Designing a minibinder against a bacterial ester cyclase

The target is a bacterial ester cyclase, or possibly one domain of it. The site is a largely hydrophobic stretch of β-strands with a helix alongside.

Target sequence: MEDARWFTGLPPGPEGVRKLFGSFGAIEQKWTIEDVIAEGDKVVVRATNTCTQESFFGIPSHGREQTFTATFIHRIVEGKIIETWRNADDLGRVLQLGARIEPGISGQ

Starting binder, 64 residues: MSDEEYDEIVDEIFEEFDEELKDKPKDKPEAKKQVKKYAKRKKLSKTAVIALAQFMVYLVLYEN

Structure prediction before any mutation:
């Protein structure tokens, strides 16, 4: 399917995946499968990533190892993944890199 | 499915990408082993193991 997307807003297939991962600049990664759930035309994969990415959202890693989880929902047609939704713990990653999150200020 | 059937499915999917995976001599066998072990342990359906193997190939190819 020409319009199949691995990730929202990216070209379909390998080109889209390259563009997504290239924009994060990952150097070394390992994915561990935690759960796989299949129902109907969907396969859900929960996985853990361990990586030493040089920076994430402009926050340098300084060689620090990051560990985060991600959940993927794949839609399957004729034995092929044709669409994927991804949610990952980006907040956990930025906190591991030393970023500070400030809540909105109430009282006004 | 039997353990041998899981092995065959995973092997076939990874073999479809042998040329692309030749630059990943360490990651390919580890990813393949992980898929086989998980699929056998959880008794994944054929659809699920096929999807998981394809997903792991993409992760190996496009994560470094």
């Amino acid at each position: 399917m020409e319009d199949a997307r691995w990730f929202t807003g990216l070209p379909p297939g390998p080109e889209g995946v390259r563009k997504l991962f290239g924009s994060f600049g990952a150097i070394e990664q390992k994915w561990t499968i935690e759960d796989v759930i299949a129902e109907g035309d969907k396969v859900v994969v929960r996985a853990t990533n361990t990586c030493t990415q040089e920076s994430f959202f402009g926050i340098p890693s300084h060689g620090r190892e990051q560990t985060f989880t991600a959940t993927f929902i794949h839609r399957i047609v004729e034995g092929k993944i044709i669409e994927t939704w991804r949610n990952a713990d980006d907040l956990g990653r930025v906190l591991q890199l030393g970023a500070r999150i400030e809540p909105g200020i109430s009282g006004q | 499915m039997s353990d041998e059937e899981y092995d065959e499915i995973v092997d076939e999917i990874f073999e479809e990408f042998d040329e692309e995976l030749k630059d990943k001599p360490k990651d390919k066998p580890e990813a393949k082993k992980q898929v086989k072990k998980y699929a056998k342990r959880k008794k994944l359906s054929k659809t699920a193991v096929i999807a998981l193997a394809q997903f792991m190939v993409y992760l190996v190819l496009y994560e470094n």

The binder has three helices. The third lies against the target's Val43, Val45, Phe72, His74 and Ile76, and the second meets the target strand from Trp31 to Val36. All structures and binding outcomes here come from computer prediction, not measurement. Each design adds mutations to the template, the best binder so far. Below, target residues are marked as such, and all others belong to the binder.

1. Phe17, in helix 1, makes no lasting contact, while Phe55, in helix 3, packs against target Val45, Phe72 and His74. Is predicted binding tighter or looser after F17Y and F55H? Tighter, and this becomes the template. His55 keeps the packing and adds a hydrogen bond to target His74, and Glu16 gains a salt bridge with target Lys80. Tyr17 stays out of contact, so a ring with polar nitrogens at 55 is the likelier cause, though it is not tested alone.

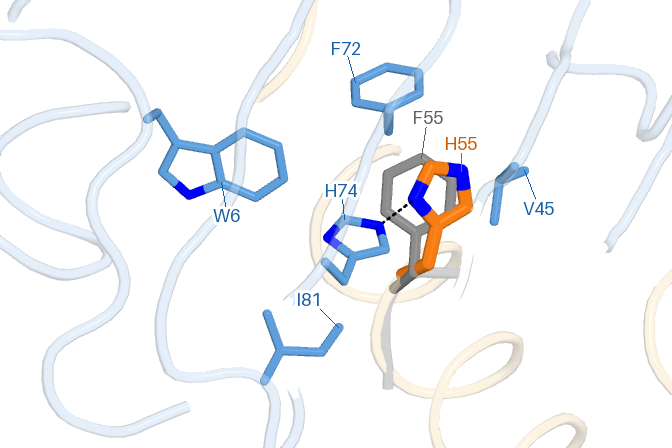
F55H beside target Val45, Phe72 and His74, with the old side chain gray, the new one orange and target residues blue. Throughout, dashed lines are the polar contacts of just the one model drawn; the text goes by what most predictions agree on, which may be fewer bonds.

2. Asp23 sits in a loop with no regular partner. Gln54, in helix 3, hydrogen-bonds to the backbone of target Gly79 and Ile81. Do D23Q and Q54M raise predicted affinity? No, they reduce it. Gln23 remains free, and Met54 still rests on target Lys80 and Ile81 but makes neither hydrogen bond. Exposed backbone there probably favors an amide partner.

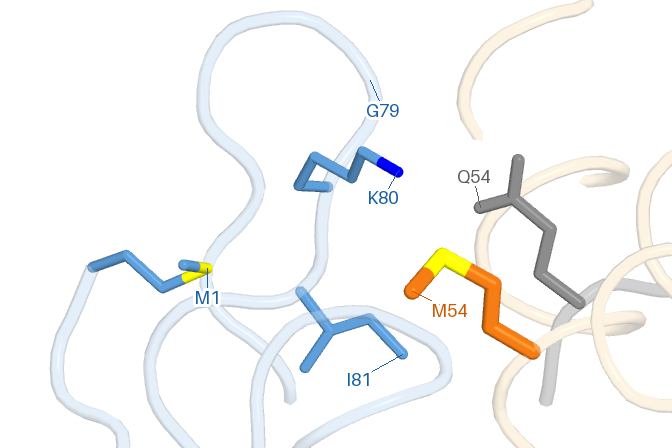
Q54M with target Gly79, Lys80 and Ile81.

3. In helix 3, Ile50 leans on target Gly79, and Ala51 fits against target Val43 and Ile76. Would I50V and A51I be a gain or a loss for modelled binding? A large loss. No reliable placement of the binder emerges, so new contacts cannot be read. Plausibly, branched isoleucine overfills a space suited to a methyl group, though trimming residue 50 may also matter.

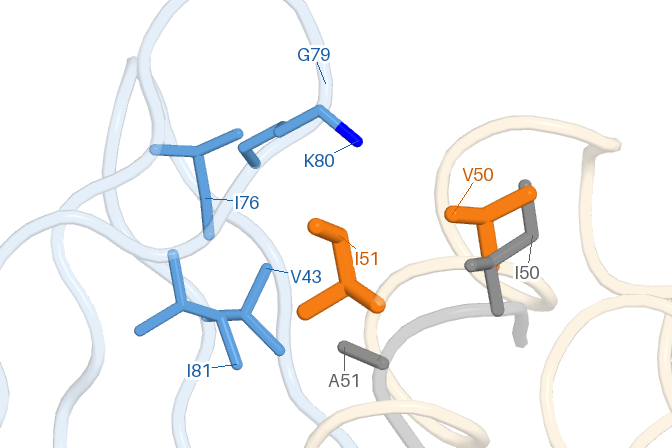
A51I and I50V near target Val43, Ile76 and Gly79.

4. Tyr17 has no stable partner, and Tyr58, in helix 3, touches target Pro14. Where does a design with Y17H and Y58N stand in predicted binding? Level with the template, which stays. His17 is also free, Asn58 meets target Trp6, and Tyr62 picks up target Phe21. Neither tyrosine seems essential in this template.

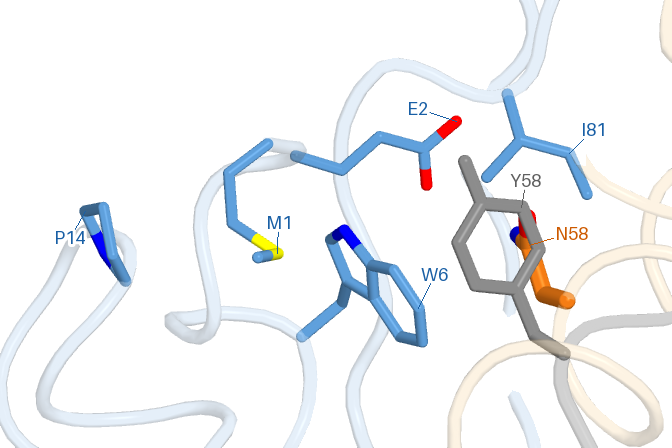
Y58N near target Trp6 and Pro14.

5. Late in helix 3, Leu59 packs against target Trp31, and Tyr62 against target Pro14, Val17 and Arg18. Do L59Q and Y62K make the binder bind better? Yes, predicted binding goes up, and both are carried forward. Gln59 touches target Trp31 and Phe72, and its backbone hydrogen-bonds to target Gln29. Lys62 lies against target Trp6 and Phe21, despite the like charge of target Arg86 nearby. Long polar side chains may suit this edge by packing with their stems while their tips stay solvated, but the credit cannot be divided.

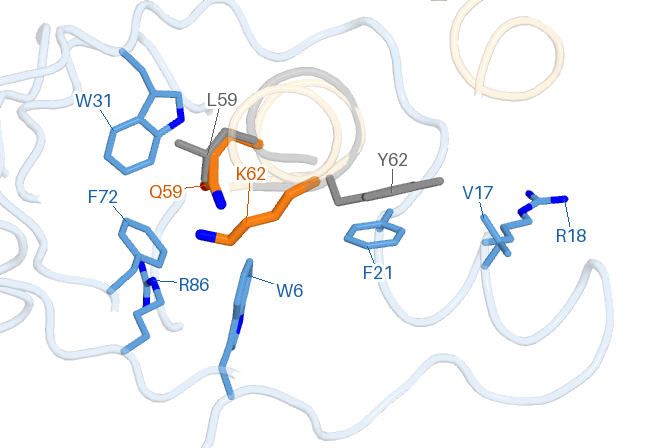
Y62K and L59Q among target Trp6, Phe21, Trp31, Phe72 and Arg86.

6. In helix 2, Asp27 grazes target Gln29. Tyr38 covers target Ile33, Asp35 and Val36 and hydrogen-bonds to the backbone of the last. What is the expected outcome of D27G and Y38I? Probably diminished binding. Gly27 loses its contact, and Ile38 reaches only target Ile33. New salt bridges, from Glu30 to target Lys30 and Lys42 to target Asp35, apparently cannot replace tyrosine's reach and hydroxyl. Glycine may also loosen the helix.

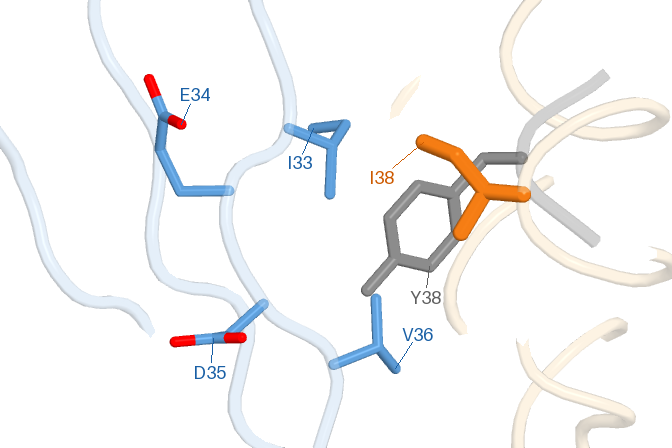
Y38I along target Ile33 to Val36.

7. Glu30, in helix 2, has no persistent contact, and Ala48, in helix 3, just brushes target Val36, Ala38 and Val43. Is computed binding tighter or looser after E30H and A48S? Much looser. The mutated positions show no change in contacts, but Gln34 loses its hydrogen bond and packing with target Ile33. A hydroxyl may be unwelcome in the nonpolar patch by residue 48, although the contacts do not establish which mutation disturbs Gln34.

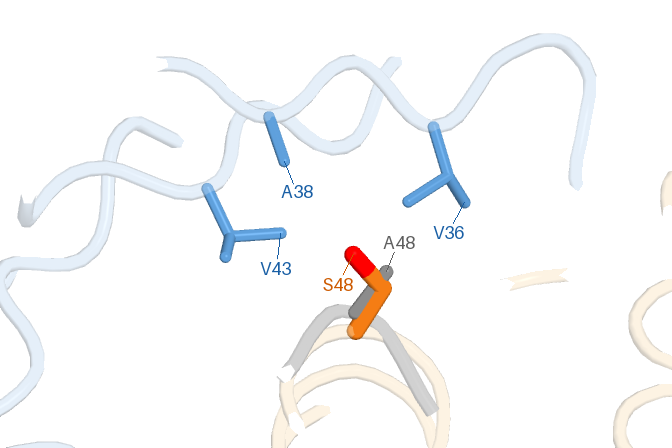
A48S facing target Val36, Ala38 and Val43.

8. In the tail, Glu63 rests on target Phe24 and Ile27, and Asn64 hydrogen-bonds to target Gln29 and Gln53. Do E63V and N64Q improve predicted affinity? No, it is about unchanged, and the template stays. Val63 keeps target Phe24, while Gln64 only skims target Ile27 and Gln53. New hydrogen bonds, from Gln59 to target Trp31 and the Lys62 backbone to target Gln29, may offset those lost.

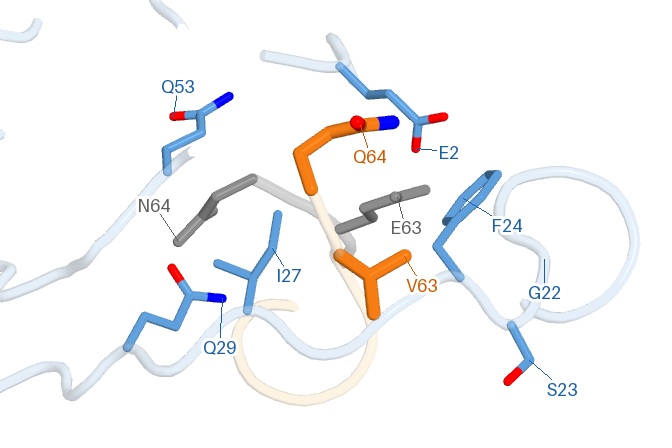
N64Q and E63V near target Phe24, Ile27, Gln29 and Gln53.

9. Glu16, in helix 1, forms a salt bridge with target Lys80, and Leu61, in helix 3, lightly touches target Phe21 and Gly22. Would E16W and L61T be a predicted gain or loss? A loss. Trp16 finds no partner, Thr61 only grazes target Phe21, and Gln54 no longer packs against target Lys80. The missing charge pair is a likely cause, though threonine is also a poorer helix former than leucine.

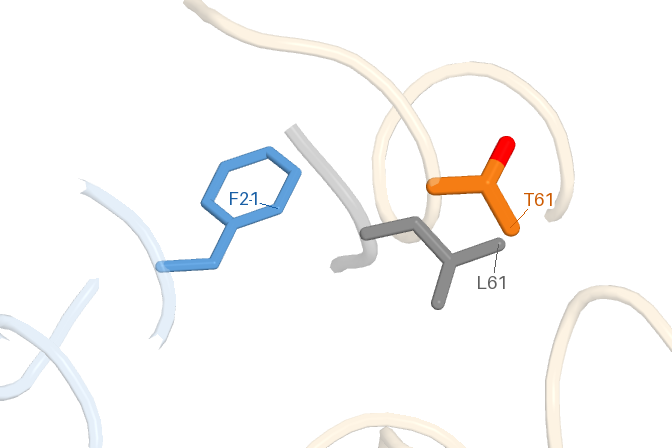
L61T beside target Phe21.

10. Gln34, in helix 2, hydrogen-bonds to the backbone of target Trp31 and Ile33. Tyr58 now touches target Phe7, Phe21 and Ile81. Where do Q34P and Y58L leave predicted binding? Far behind the template, with no dependable binding position. Proline is the stronger suspect, since it removes the side-chain amide and tends to break helices, whereas position 58 accepted asparagine in an earlier template.

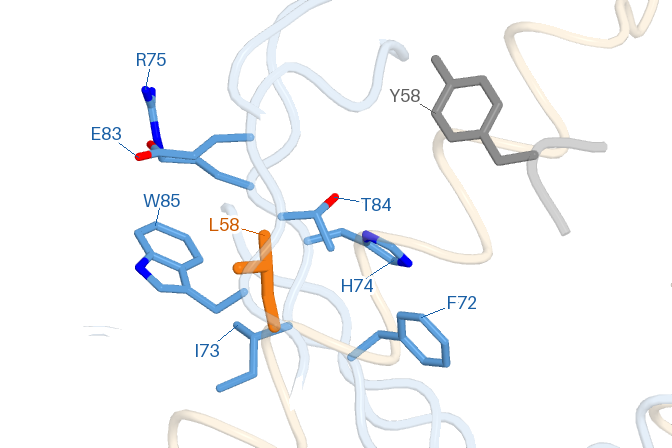
Y58L laid onto the earlier design's pose, near target Phe72 to Arg75 and Glu83 to Trp85.

11. Gln34 holds the edge of the target strand, while Gln59 touches target Trp31 and Phe72 and bonds through its backbone to target Gln29. Do Q34N and Q59L help binding? No, it is predicted to be much worse. Leu59 keeps both aromatic contacts but not the hydrogen bond, and Asn34 loses all steady contact. Being one carbon shorter, asparagine probably cannot reach the strand. Reverting residue 59 may add to the cost.

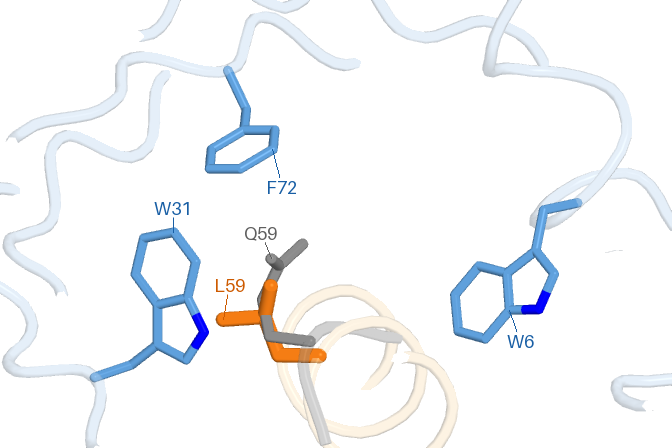
Q59L with target Trp6, Trp31 and Phe72.

12. Glu16 pairs with target Lys80, while Glu20, a helical turn away, has no fixed partner. What outcome is expected from E16V and E20Q? Probably greatly diminished binding. The binder shifts, Val16 merely packs against target Lys80, and Gln20 stays free. Lys62 leaves the vicinity of target Arg86, to no evident benefit. Removing two negative charges may weaken the attraction that positions helix 1.

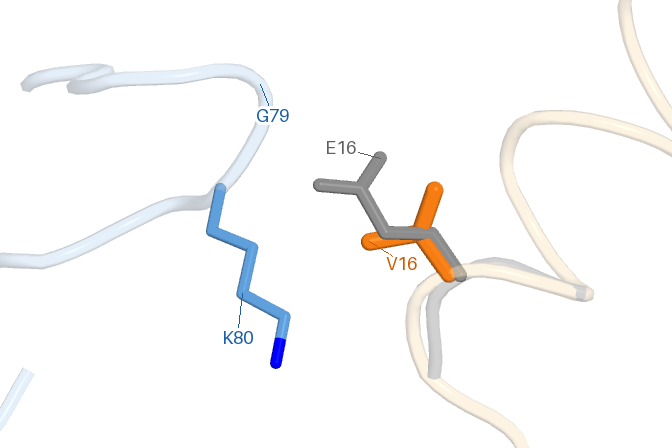
E16V near target Gly79 and Lys80, with the old binder laid onto the new pose.

13. Glu16 has its salt bridge to target Lys80, and Met56, in helix 3, lies on target Trp31 and Ile33. Is modelled binding tighter or looser after E16S and M56I? Far looser. The binder docks differently, with the Ser16 backbone bonded to target Lys80 and Ile56 against target Phe21. Either the lost charge or the exchange of flexible methionine for a branched side chain could undo the original fit.

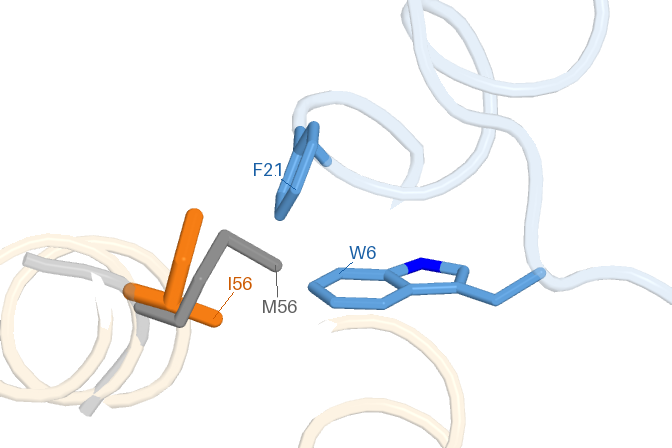
M56I near target Trp6 and Phe21, with the old binder laid onto the new pose.

14. Glu20 makes no lasting contact, and Leu61 brushes target Phe21 and Gly22. Do E20Q and L61K increase predicted affinity? No, they reduce it sharply. Neither new residue holds on to the target, and the binder shifts. The contacts explain little, but design 12 also carries E20Q and moves, so Glu20 may matter indirectly, through overall charge or the fold.

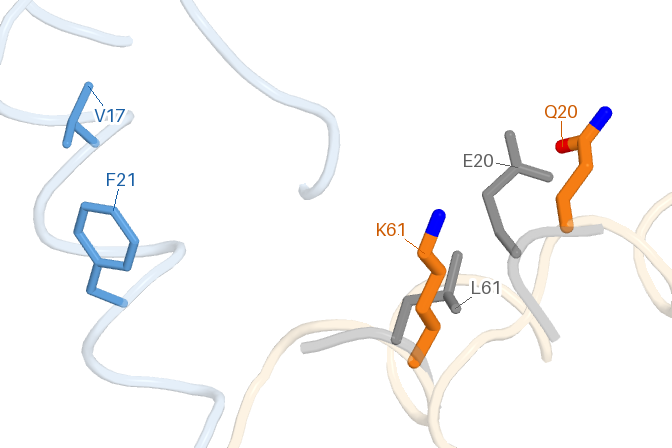
L61K and E20Q, with target Val17 and Phe21.

15. Thr47, early in helix 3, only just reaches target Val43, and Glu63 rests on target Phe24 and Ile27. Would T47I and E63G be a gain or a loss in predicted binding? A gain, making this the template. Ile47 packs against target Ile76, Gly63 grazes target Gln29, and the Asn64 backbone gains hydrogen bonds to target Gln29 and Arg86. Isoleucine plausibly extends the hydrophobic contact while glycine lets the tail settle, but neither is tested separately.

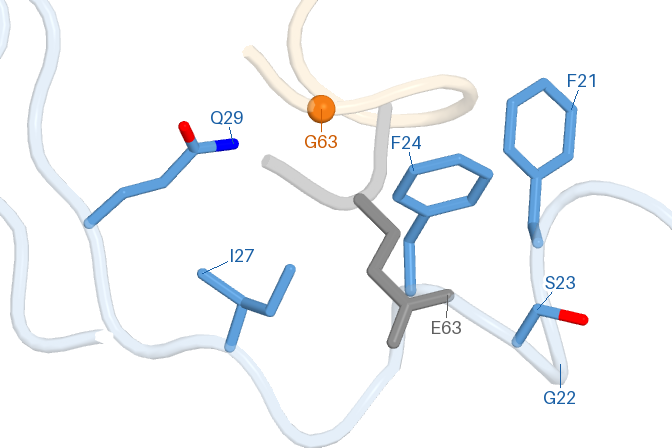
E63G near target Phe24, Ile27 and Gln29.

16. Ile47 sits on target Ile76, and Gln54 bonds to the backbone of target Gly79 and Ile81. How does a design with I47W and Q54Y stand in computed binding? Far behind the template. Trp47 reaches target Ala38, Gly40 and Asp41 as well as Ile76, but Tyr54 makes neither hydrogen bond. The binder shifts, and Leu44, Ile50 and Ala51 lose contacts. The large rings probably pry this end of helix 3 from its seat.

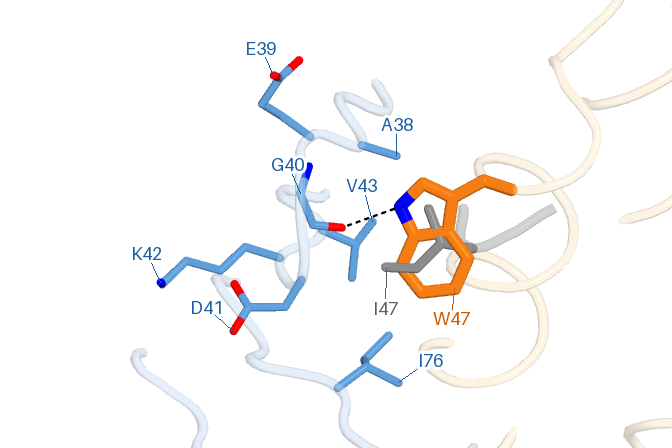
I47W among target Ala38, Gly40, Asp41 and Ile76.

17. Gln59 packs against target Trp31 and Phe72, and Lys62 against target Phe21. Do Q59I and K62Y make binding better? No, predicted binding stays about the same, and the template is kept. Ile59 meets target Phe21 and Trp31, and Tyr62 meets target Arg18 and Phe21. As the binder shifts, Ile47 gains contacts while Gln34 loses its bond to target Trp31, so the changes may cancel.

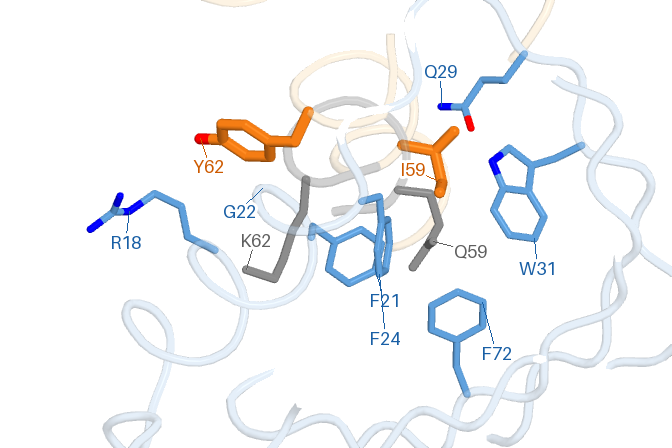
K62Y and Q59I near target Arg18, Phe21, Trp31 and Phe72.

18. Lys37, in helix 2, has no regular partner, and Lys62 touches target Phe21. What is the expected outcome of K37N and K62Y? Probably unchanged binding, so neither is adopted. Asn37 stays free, Tyr62 covers target Val17 and Phe21, and Tyr58 picks up target Trp6. Position 62 seems to accept either a ring or a long aliphatic stem.

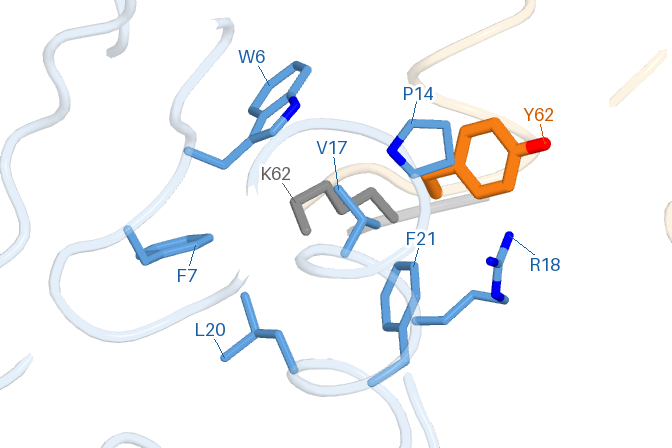
K62Y near target Trp6, Val17 and Phe21.

The best binder overall is design 15, carrying F17Y, T47I, F55H, L59Q, Y62K and E63G. Its modelled interface is confident, and it is predicted to bind far better than the start.

Final sequence: MSDEEYDEIVDEIFEEYDEELKDKPKDKPEAKKQVKKYAKRKKLSKIAVIALAQHMVYQVLKGN

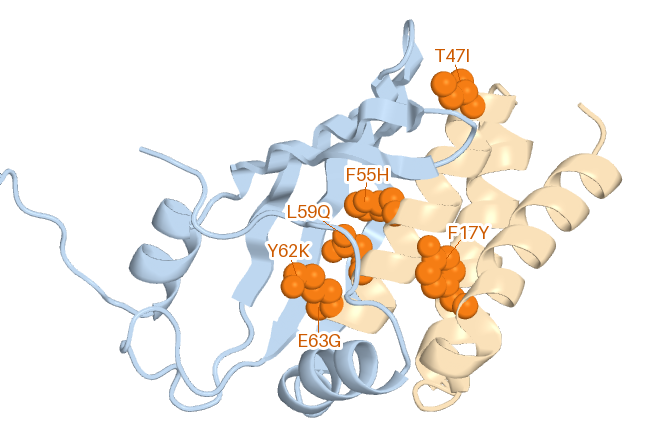
The final complex, with the target pale blue, the binder pale orange and side chains that differ from the start as orange spheres.

Because mutations come in pairs, preferences at single positions remain inferences. The predictions favor a snug, mostly nonpolar face on helix 3: isoleucine at 47 and alanine at 51 against target Ile76, Leu52 and Met56 over target Ile33, and a histidine at 55 that both packs and hydrogen-bonds to target His74. Around it they favor side chains that reach exposed target backbone, namely glutamine at 34 and 54 and tyrosine at 38. Helix 1 does best with glutamate at 16, opposite target Lys80, and perhaps at 20. Positions 59 and 62 accept polar or hydrophobic side chains that can lie against the target's aromatic rings, and glycine suits 63.

The predictions argue against added bulk at 51, large rings at 47 and 54, shortening or replacing the anchoring glutamines, and stripping negative charge from helix 1. They also suggest caution with serine at 48, isoleucine at 56 and polar residues at 61.